Reading the mutations of a nanobody against a cyclophilin-like protein

Our target is a cyclophilin TM1367-like domain-containing protein from Halobacteria: MSDLRVTVADRDLEAEWTDDAPETRAALEAALPVAGEATRWGDELYFDLELDAPLENAREAVPEGAIAYWPAGGKLCLFWGPTPASEDGEPRAAAPVTVVGRVTDTEPLDELDGEARVRLENDRQ

Our starting nanobody, numbered straight along the chain rather than by an antibody scheme, is: QLQLVESGGGLVQAGGSMRLSCAASRNIKAYTLGWHRQAPGKQRELVAKIDWRGTDYADSVKGRFTISRDNTKNTVYLQMNSLKVEDTAVYYCAAFFYYTGETYWGQGTQVTVSS

A model of the two together, with the target as the first chain:
Amino acid sequence: MSDLRVTVADRDLEAEWTDDAPETRAALEAALPVAGEATRWGDELYFDLELDAPLENAREAVPEGAIAYWPAGGKLCLFWGPTPASEDGEPRAAAPVTVVGRVTDTEPLDELDGEARVRLENDRQ
Amino acid sequence: QLQLVESGGGLVQAGGSMRLSCAASRNIKAYTLGWHRQAPGKQRELVAKIDWRGTDYADSVKGRFTISRDNTKNTVYLQMNSLKVEDTAVYYCAAFFYYTGETYWGQGTQVTVSS
Repeated sequence: MSDLRVTVADRDLEAEWTDDAPETRAALEAALPVAGEATRWGDELYFDLELDAPLENAREAVPEGAIAYWPAGGKLCLFWGPTPASEDGEPRAAAPVTVVGRVTDTEPLDELDGEARVRLENDRQ
Repeated sequence: QLQLVESGGGLVQAGGSMRLSCAASRNIKAYTLGWHRQAPGKQRELVAKIDWRGTDYADSVKGRFTISRDNTKNTVYLQMNSLKVEDTAVYYCAAFFYYTGETYWGQGTQVTVSS
């Protein structure tokens, strides 16, 4: 059972919340559904989203599939592979971010070309 | 705060070459980097930029100028060849943060091309 449904262009992905970003999770979950036209930066997509949330356990290196929030500029980010900031081929944000969730299977994103619309919505039953 | 310091400017004869350097105070991987210039009485204009997808140049400098970056040294360069008198300007290094578009500028370095 998936916590979140993440739609990237025409691809539907399942995702789960993390447990180490409770304030960011609460803010994002209350705002769902959210969507935006995302900018591409390597194997990252990000779009504008205003949440009332602090940085929580923030880090630049993030797991594959990370859903993360950057509060200072109001960006929701999705990572699935290396970015221009990567040091060792790992997904890496342009600034420290709060990881709030994780897409469980990123394979459908491997062939994604360019920018895309991204939508997140509650998927619990 | 990102700080940018240009160097390498000066006086050069037309047809000559010059290399500008811009040292950043920290990691530049998350930035688009560029060179702009401002001639006396004119508006500041983009000369060259480099981002994660490649480089772009003003038409007036294509084929003569080359932008490059060295992320391990946090430095961006502008190689200027076949210089013309109309290239005379103050050259500014600029950095643009990918997530926000926030822009940081250096103080500028004068390039004077004499005939």

Everything we say about binding comes from predicted interfaces, so structures and outcomes alike are computed, not measured.

We begin with Y98P, in the nanobody's CDR3 loop, and computed binding goes up sharply. The tyrosine rests against target W41 and makes a backbone hydrogen bond to target Y46. Proline keeps both interactions and also reaches target A94, which binder A30 stops touching. Its compact ring may fit this spot better, and its restricted backbone may help hold the loop in shape. This design becomes the baseline, the best so far, on which we make further mutations.

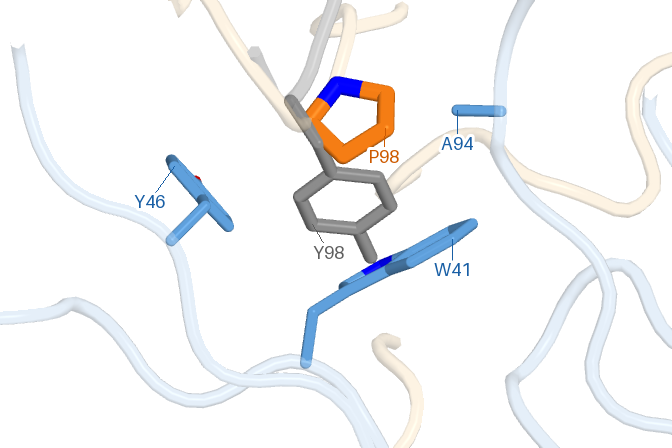
Y98P is shown with the old side chain in gray, the new one in orange, and target W41, Y46 and A94 in blue. Only one of the repeated predictions is pictured each time, with dashes for its possible hydrogen bonds; a bond that most other predictions lack is treated as absent in the text.

Next comes W52Y+F97I+T100Y, which is predicted to bind far more weakly than the baseline. Before the change, W52 in CDR2 lies across target R40, W41, G42 and P84. In CDR3, F97 touches target W70 and A94, and T100 also touches W70. The variant cannot be placed reliably on the target, so we have no new contacts to read and cannot divide the loss among the mutations.

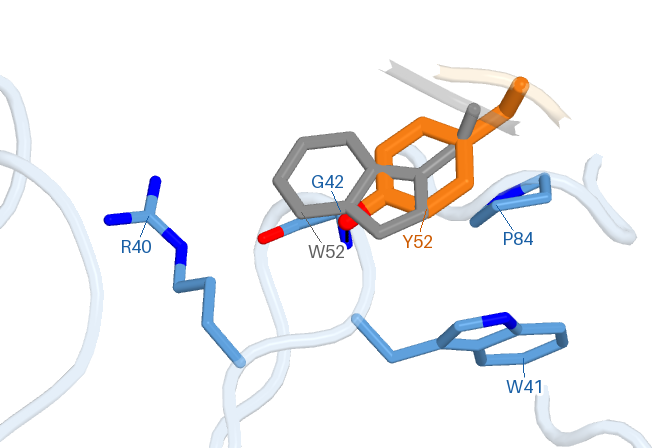
W52Y is shown beside target R40, W41, G42 and P84.

With K29V+P98L+Y99L, computed binding goes down a long way. In CDR1, K29 gives up a hydrogen bond to the backbone of target S86, and the valine leans on target P84 and A85 instead. Binder L98 keeps the contacts with target W41 and Y46, but both it and binder F97 lose A94. Binder L99 still meets target Y46 and W70 and makes a backbone hydrogen bond to K75, yet lacks the tyrosine's packing and hydrogen bonds with E44 and A94. Losing the tyrosine hydroxyl is a plausible cost, though this design does not isolate it.

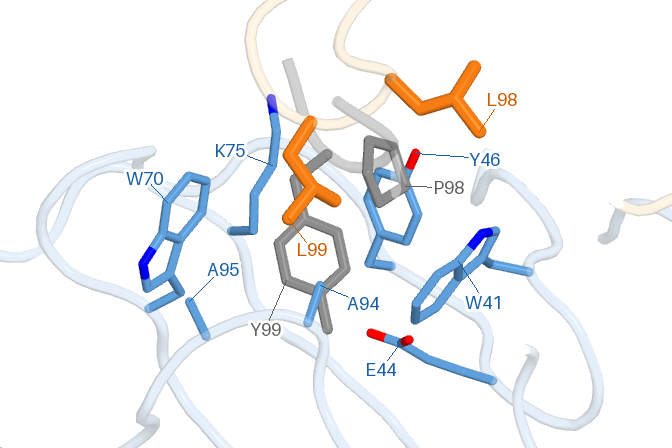
P98L+Y99L is shown among target W41, E44, Y46, W70, K75, A94 and A95.

Now take R53S+Y99V. This pair is expected to hurt badly. In the baseline, R53 in CDR2 forms a salt bridge with target E115, while binder Y99 sits against target Y46 and W70 and hydrogen bonds to E44 and the backbone of A94. Serine has no charge, and valine has neither a ring nor a hydroxyl. Either loss could matter, but there is no trustworthy model of the complex to tell us which.

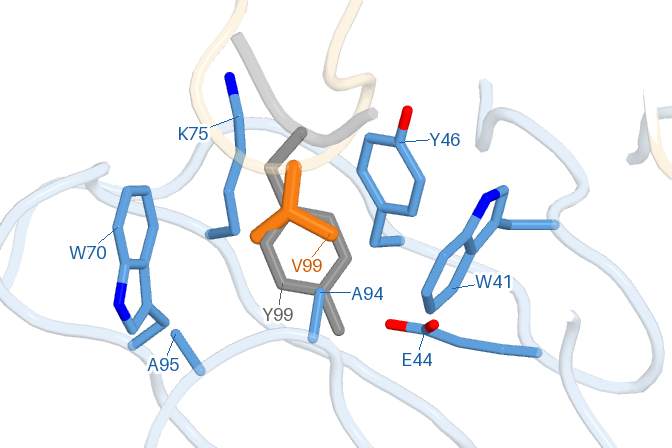
Y99V is shown with nearby target residues, including E44, Y46, W70 and A94.

The design K29R+P98Y is predicted to bind much more weakly. Binder R29 rests on target A85, without the lysine's hydrogen bond to S86. Binder position 98 returns to tyrosine, and the contact with target A94 passes back to binder A30. Since this undoes the mutation behind our earlier gain, the missing proline is the natural suspect, although the arginine could contribute.

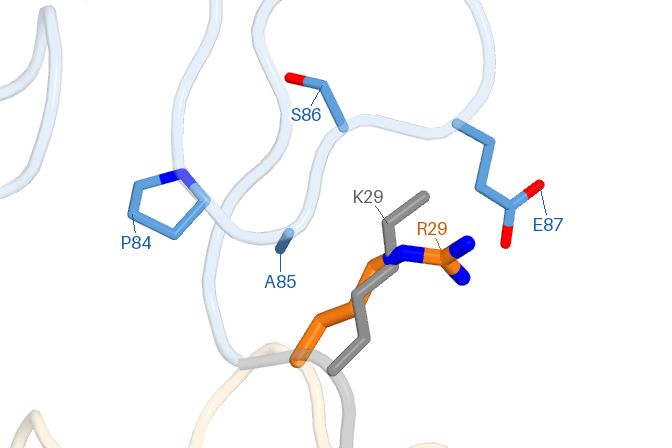
K29R is shown next to target P84, A85, S86 and E87.

When we make K29R+A30I+W52F, computed binding goes down steeply. In the baseline, K29 bonds to target S86, while A30 and W52 both touch target W41. The mutations enlarge both CDR1 side chains and shrink the aromatic one in CDR2. The prediction settles on no clear arrangement, so contacts cannot tell us which change is responsible.

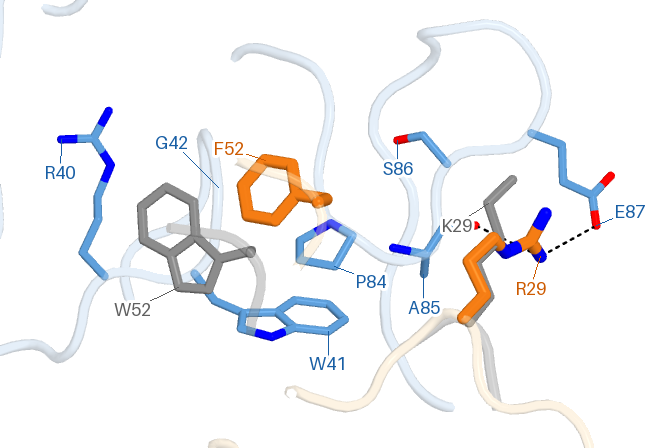
K29R+W52F is shown with target R40 to G42 and P84 to E87.

What about W52F alone? It too is expected to hurt greatly, and again we get no dependable placement. Phenylalanine is aromatic, but its ring is smaller than tryptophan's and may be unable to span the surface from target R40, W41 and G42 across to P84. This mutation is enough to cause a large loss, so the previous design tells us little about its CDR1 changes.

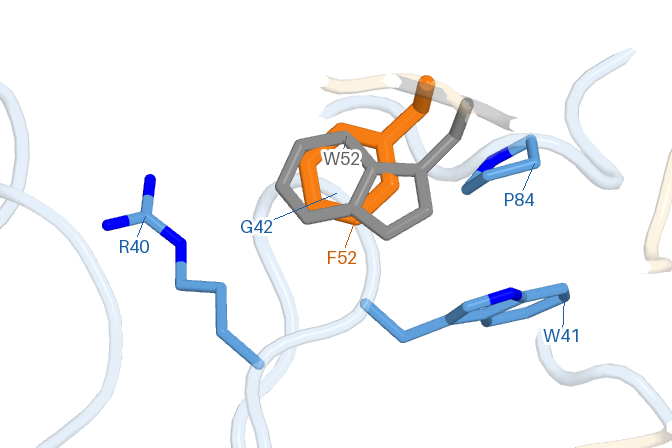
W52F is shown against target R40, W41, G42 and P84.

We turn to K29R+A30I+T100S, which is predicted to bind more tightly. Binder R29 trades the hydrogen bond to target S86 for bonds to the backbone of P84 and A85. Binder I30 keeps the alanine's contact with target W41 and extends to A85, while S100 touches target W70 just as threonine does. A larger hydrophobic side chain may usefully fill the space between W41 and A85, and the new hydrogen bonds may help too, but we cannot credit any one mutation. All three join P98 in the new baseline.

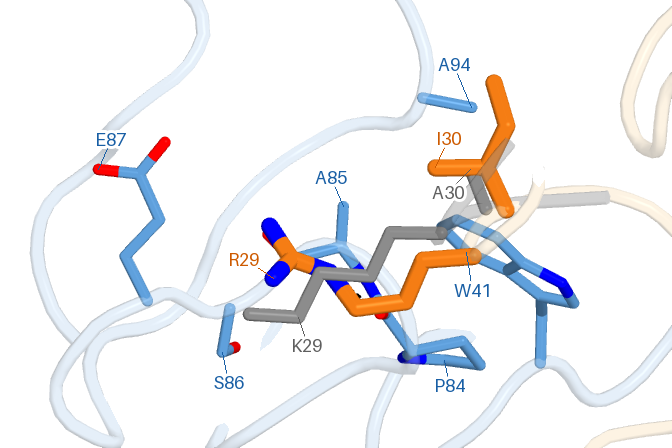
K29R+A30I is shown with target W41, P84, A85, S86, E87 and A94.

On that baseline we make W52D+P98H, and computed binding goes down by a wide margin. Of the tryptophan's partners, binder D52 retains only target P84. Binder H98 touches target W41 and Y46 but lacks the backbone hydrogen bond to Y46. Other binder residues suffer too: R29 loses its bond to target P84, R53 its salt bridge to E115, and Y99 its bond to A94. This suggests a broad loosening of the interface, which either mutation might start.

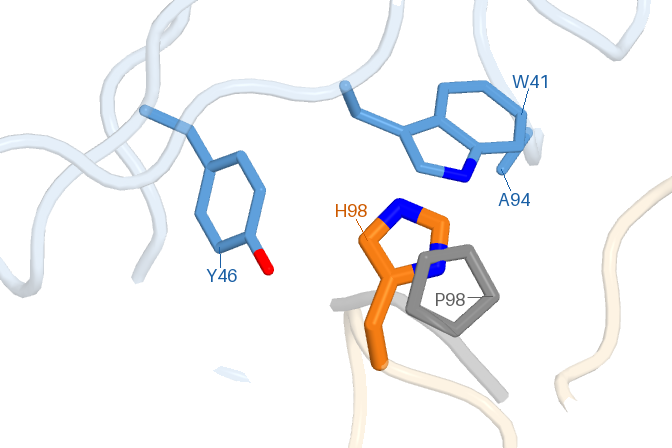
P98H is shown beside target W41, Y46 and A94.

The single mutation W52S is predicted to make binding far weaker. Serine is small and polar, and offers almost none of the flat surface that tryptophan lays against target R40, W41, G42 and P84. Lost packing is a likely explanation, although the variant's position on the target is too uncertain for us to check.

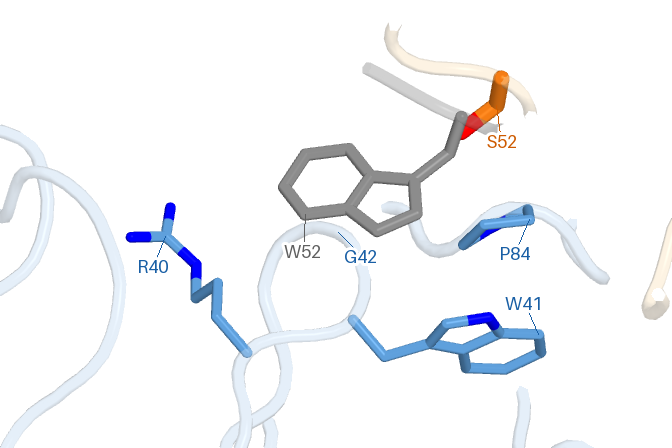
W52S is shown with the variant laid onto the earlier design's pose, near target R40, W41, G42 and P84.

Our next design, R29W+Y99A+S100T, is expected to bind much more weakly. It replaces the arginine that bonds to the backbone of target P84 and A85, and cuts binder Y99 down to a methyl group, removing the ring that sits among target E44, Y46, W70, A94 and A95. Position 100 simply regains its earlier threonine. The tyrosine looks like the costliest loss, but that is an inference from chemistry, since no reliable complex emerges.

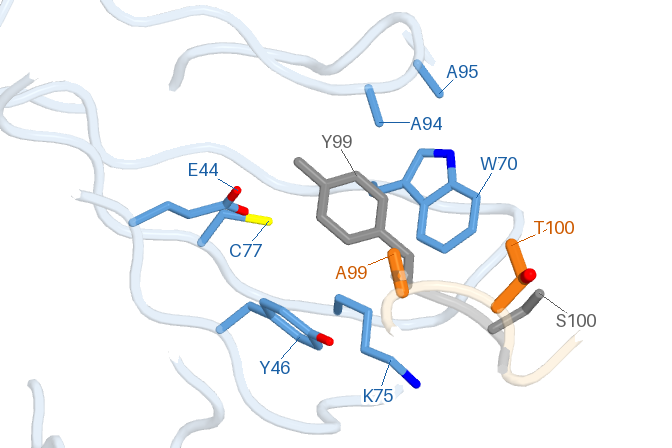
Y99A+S100T is shown among target E44, Y46, W70, K75, C77, A94 and A95.

For W52F+F97D+P98F, computed binding goes down heavily. We have seen W52F do that by itself. In addition, F97D puts a charge where a hydrophobic ring meets target W70 and A94, and P98F puts a bulky ring in place of the proline beside target W41. Both may be unfavorable, but without a convincing bound structure or separate variants we cannot say what they add.

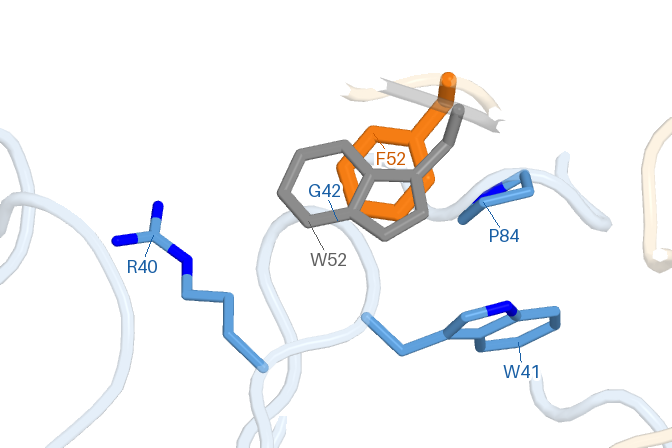
W52F is shown with target R40, W41, G42 and P84 around it.

Now consider R29K+F96E. Here computed binding goes up. Binder position 29 returns to lysine, exchanging the hydrogen bonds to target P84 and A85 for the earlier one to the backbone of S86. Position 96, in CDR3, makes no lasting contact with the target as either phenylalanine or glutamate. The contacts do not really explain the gain, and an indirect effect of E96 on the loop is only a possibility. We carry both mutations into the baseline.

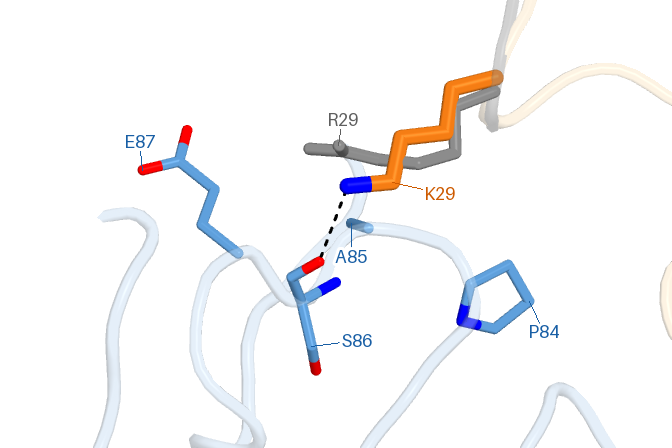
R29K is shown alongside target P84, A85, S86 and E87.

From there, W52M is expected to hurt a great deal. Methionine still reaches target G42 and P84 but loses R40 and W41, and the neighboring binder R53 loses its salt bridge with target E115. Being hydrophobic is apparently not enough here. A broad, rigid ring may both cover this patch and keep the next residue in position.

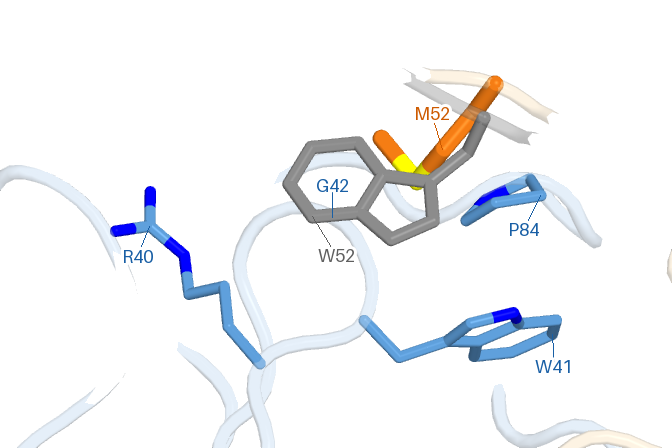
W52M is shown near target R40, W41, G42 and P84.

The combination W52V+R53N+S100F is predicted to bind far more weakly. Valine is much smaller than the tryptophan lying between target W41 and P84, neutral asparagine cannot form a salt bridge with target E115, and phenylalanine adds bulk where serine touches target W70. The modelled placement is too doubtful to separate these effects, though the result matches our other replacements of W52.

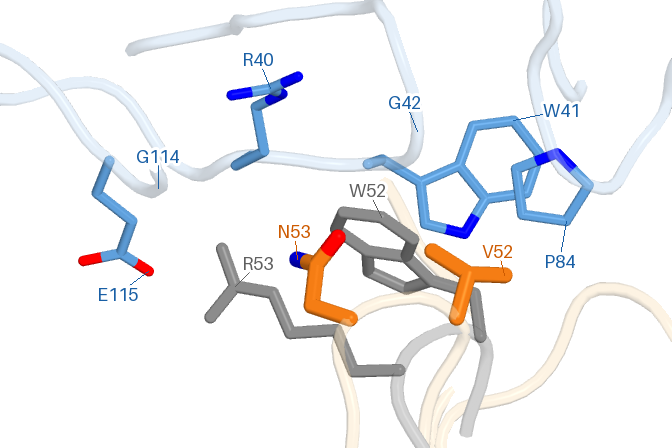
W52V+R53N is shown with target R40, W41, G42, P84, G114 and E115.

With W52R, computed binding goes down sharply. The arginine lies against target P84 and hydrogen bonds to its backbone, but the contacts with R40, W41 and G42 disappear, as does the salt bridge from binder R53 to target E115. A new hydrogen bond seems unable to repay the lost packing, and a positive charge near target R40 may be a further cost. The baseline stands.

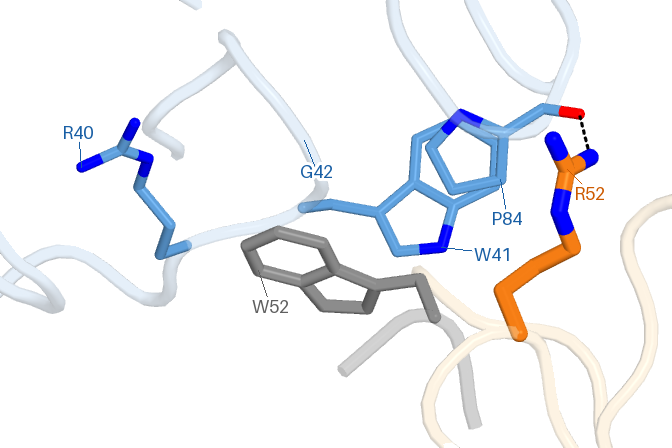
W52R is shown facing target R40, W41, G42 and P84.

The best design overall is therefore the one reached with R29K+F96E, which differs from the start by A30I+F96E+Y98P+T100S. It is predicted to bind far more tightly than the starting nanobody, and its interface is modelled with confidence.

Its sequence is: QLQLVESGGGLVQAGGSMRLSCAASRNIKIYTLGWHRQAPGKQRELVAKIDWRGTDYADSVKGRFTISRDNTKNTVYLQMNSLKVEDTAVYYCAAEFPYSGETYWGQGTQVTVSS

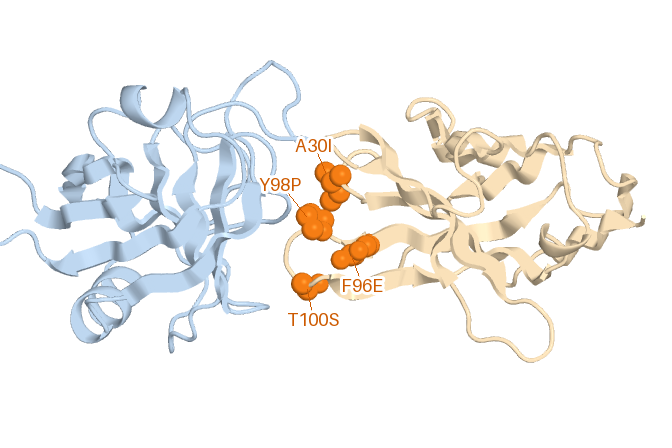
The whole final complex is shown with the target in pale blue, the binder in pale orange, and the side chains that differ from the start as orange spheres.

So what does this target want from a binder? In CDR2, the predictions favor tryptophan at 52, covering target R40, W41, G42 and P84, next to a positive R53 that pairs with target E115. In CDR3, they favor proline at 98, against target W41 and with its backbone bonded to Y46, the only gain we can assign to a single mutation. They also favor tyrosine at 99, which combines packing against target Y46 and W70 with hydrogen bonds to E44 and A94, and a hydrophobic F97 beside target W70. Our evidence for binder positions 53, 97 and 99 comes only from combined mutations.

Around that core, the better-scoring designs have lysine or arginine at 29 to bond to the backbone of the target's P84 to S86 loop, isoleucine at 30 against target W41 and A85, and a small residue at 100. Glutamate at 96 is in the best design, with no clear role. The predictions argue most strongly against replacing W52, even with another aromatic. Less directly, they argue against bulky residues at 98 or 100, and against stripping position 99 of its ring and hydroxyl.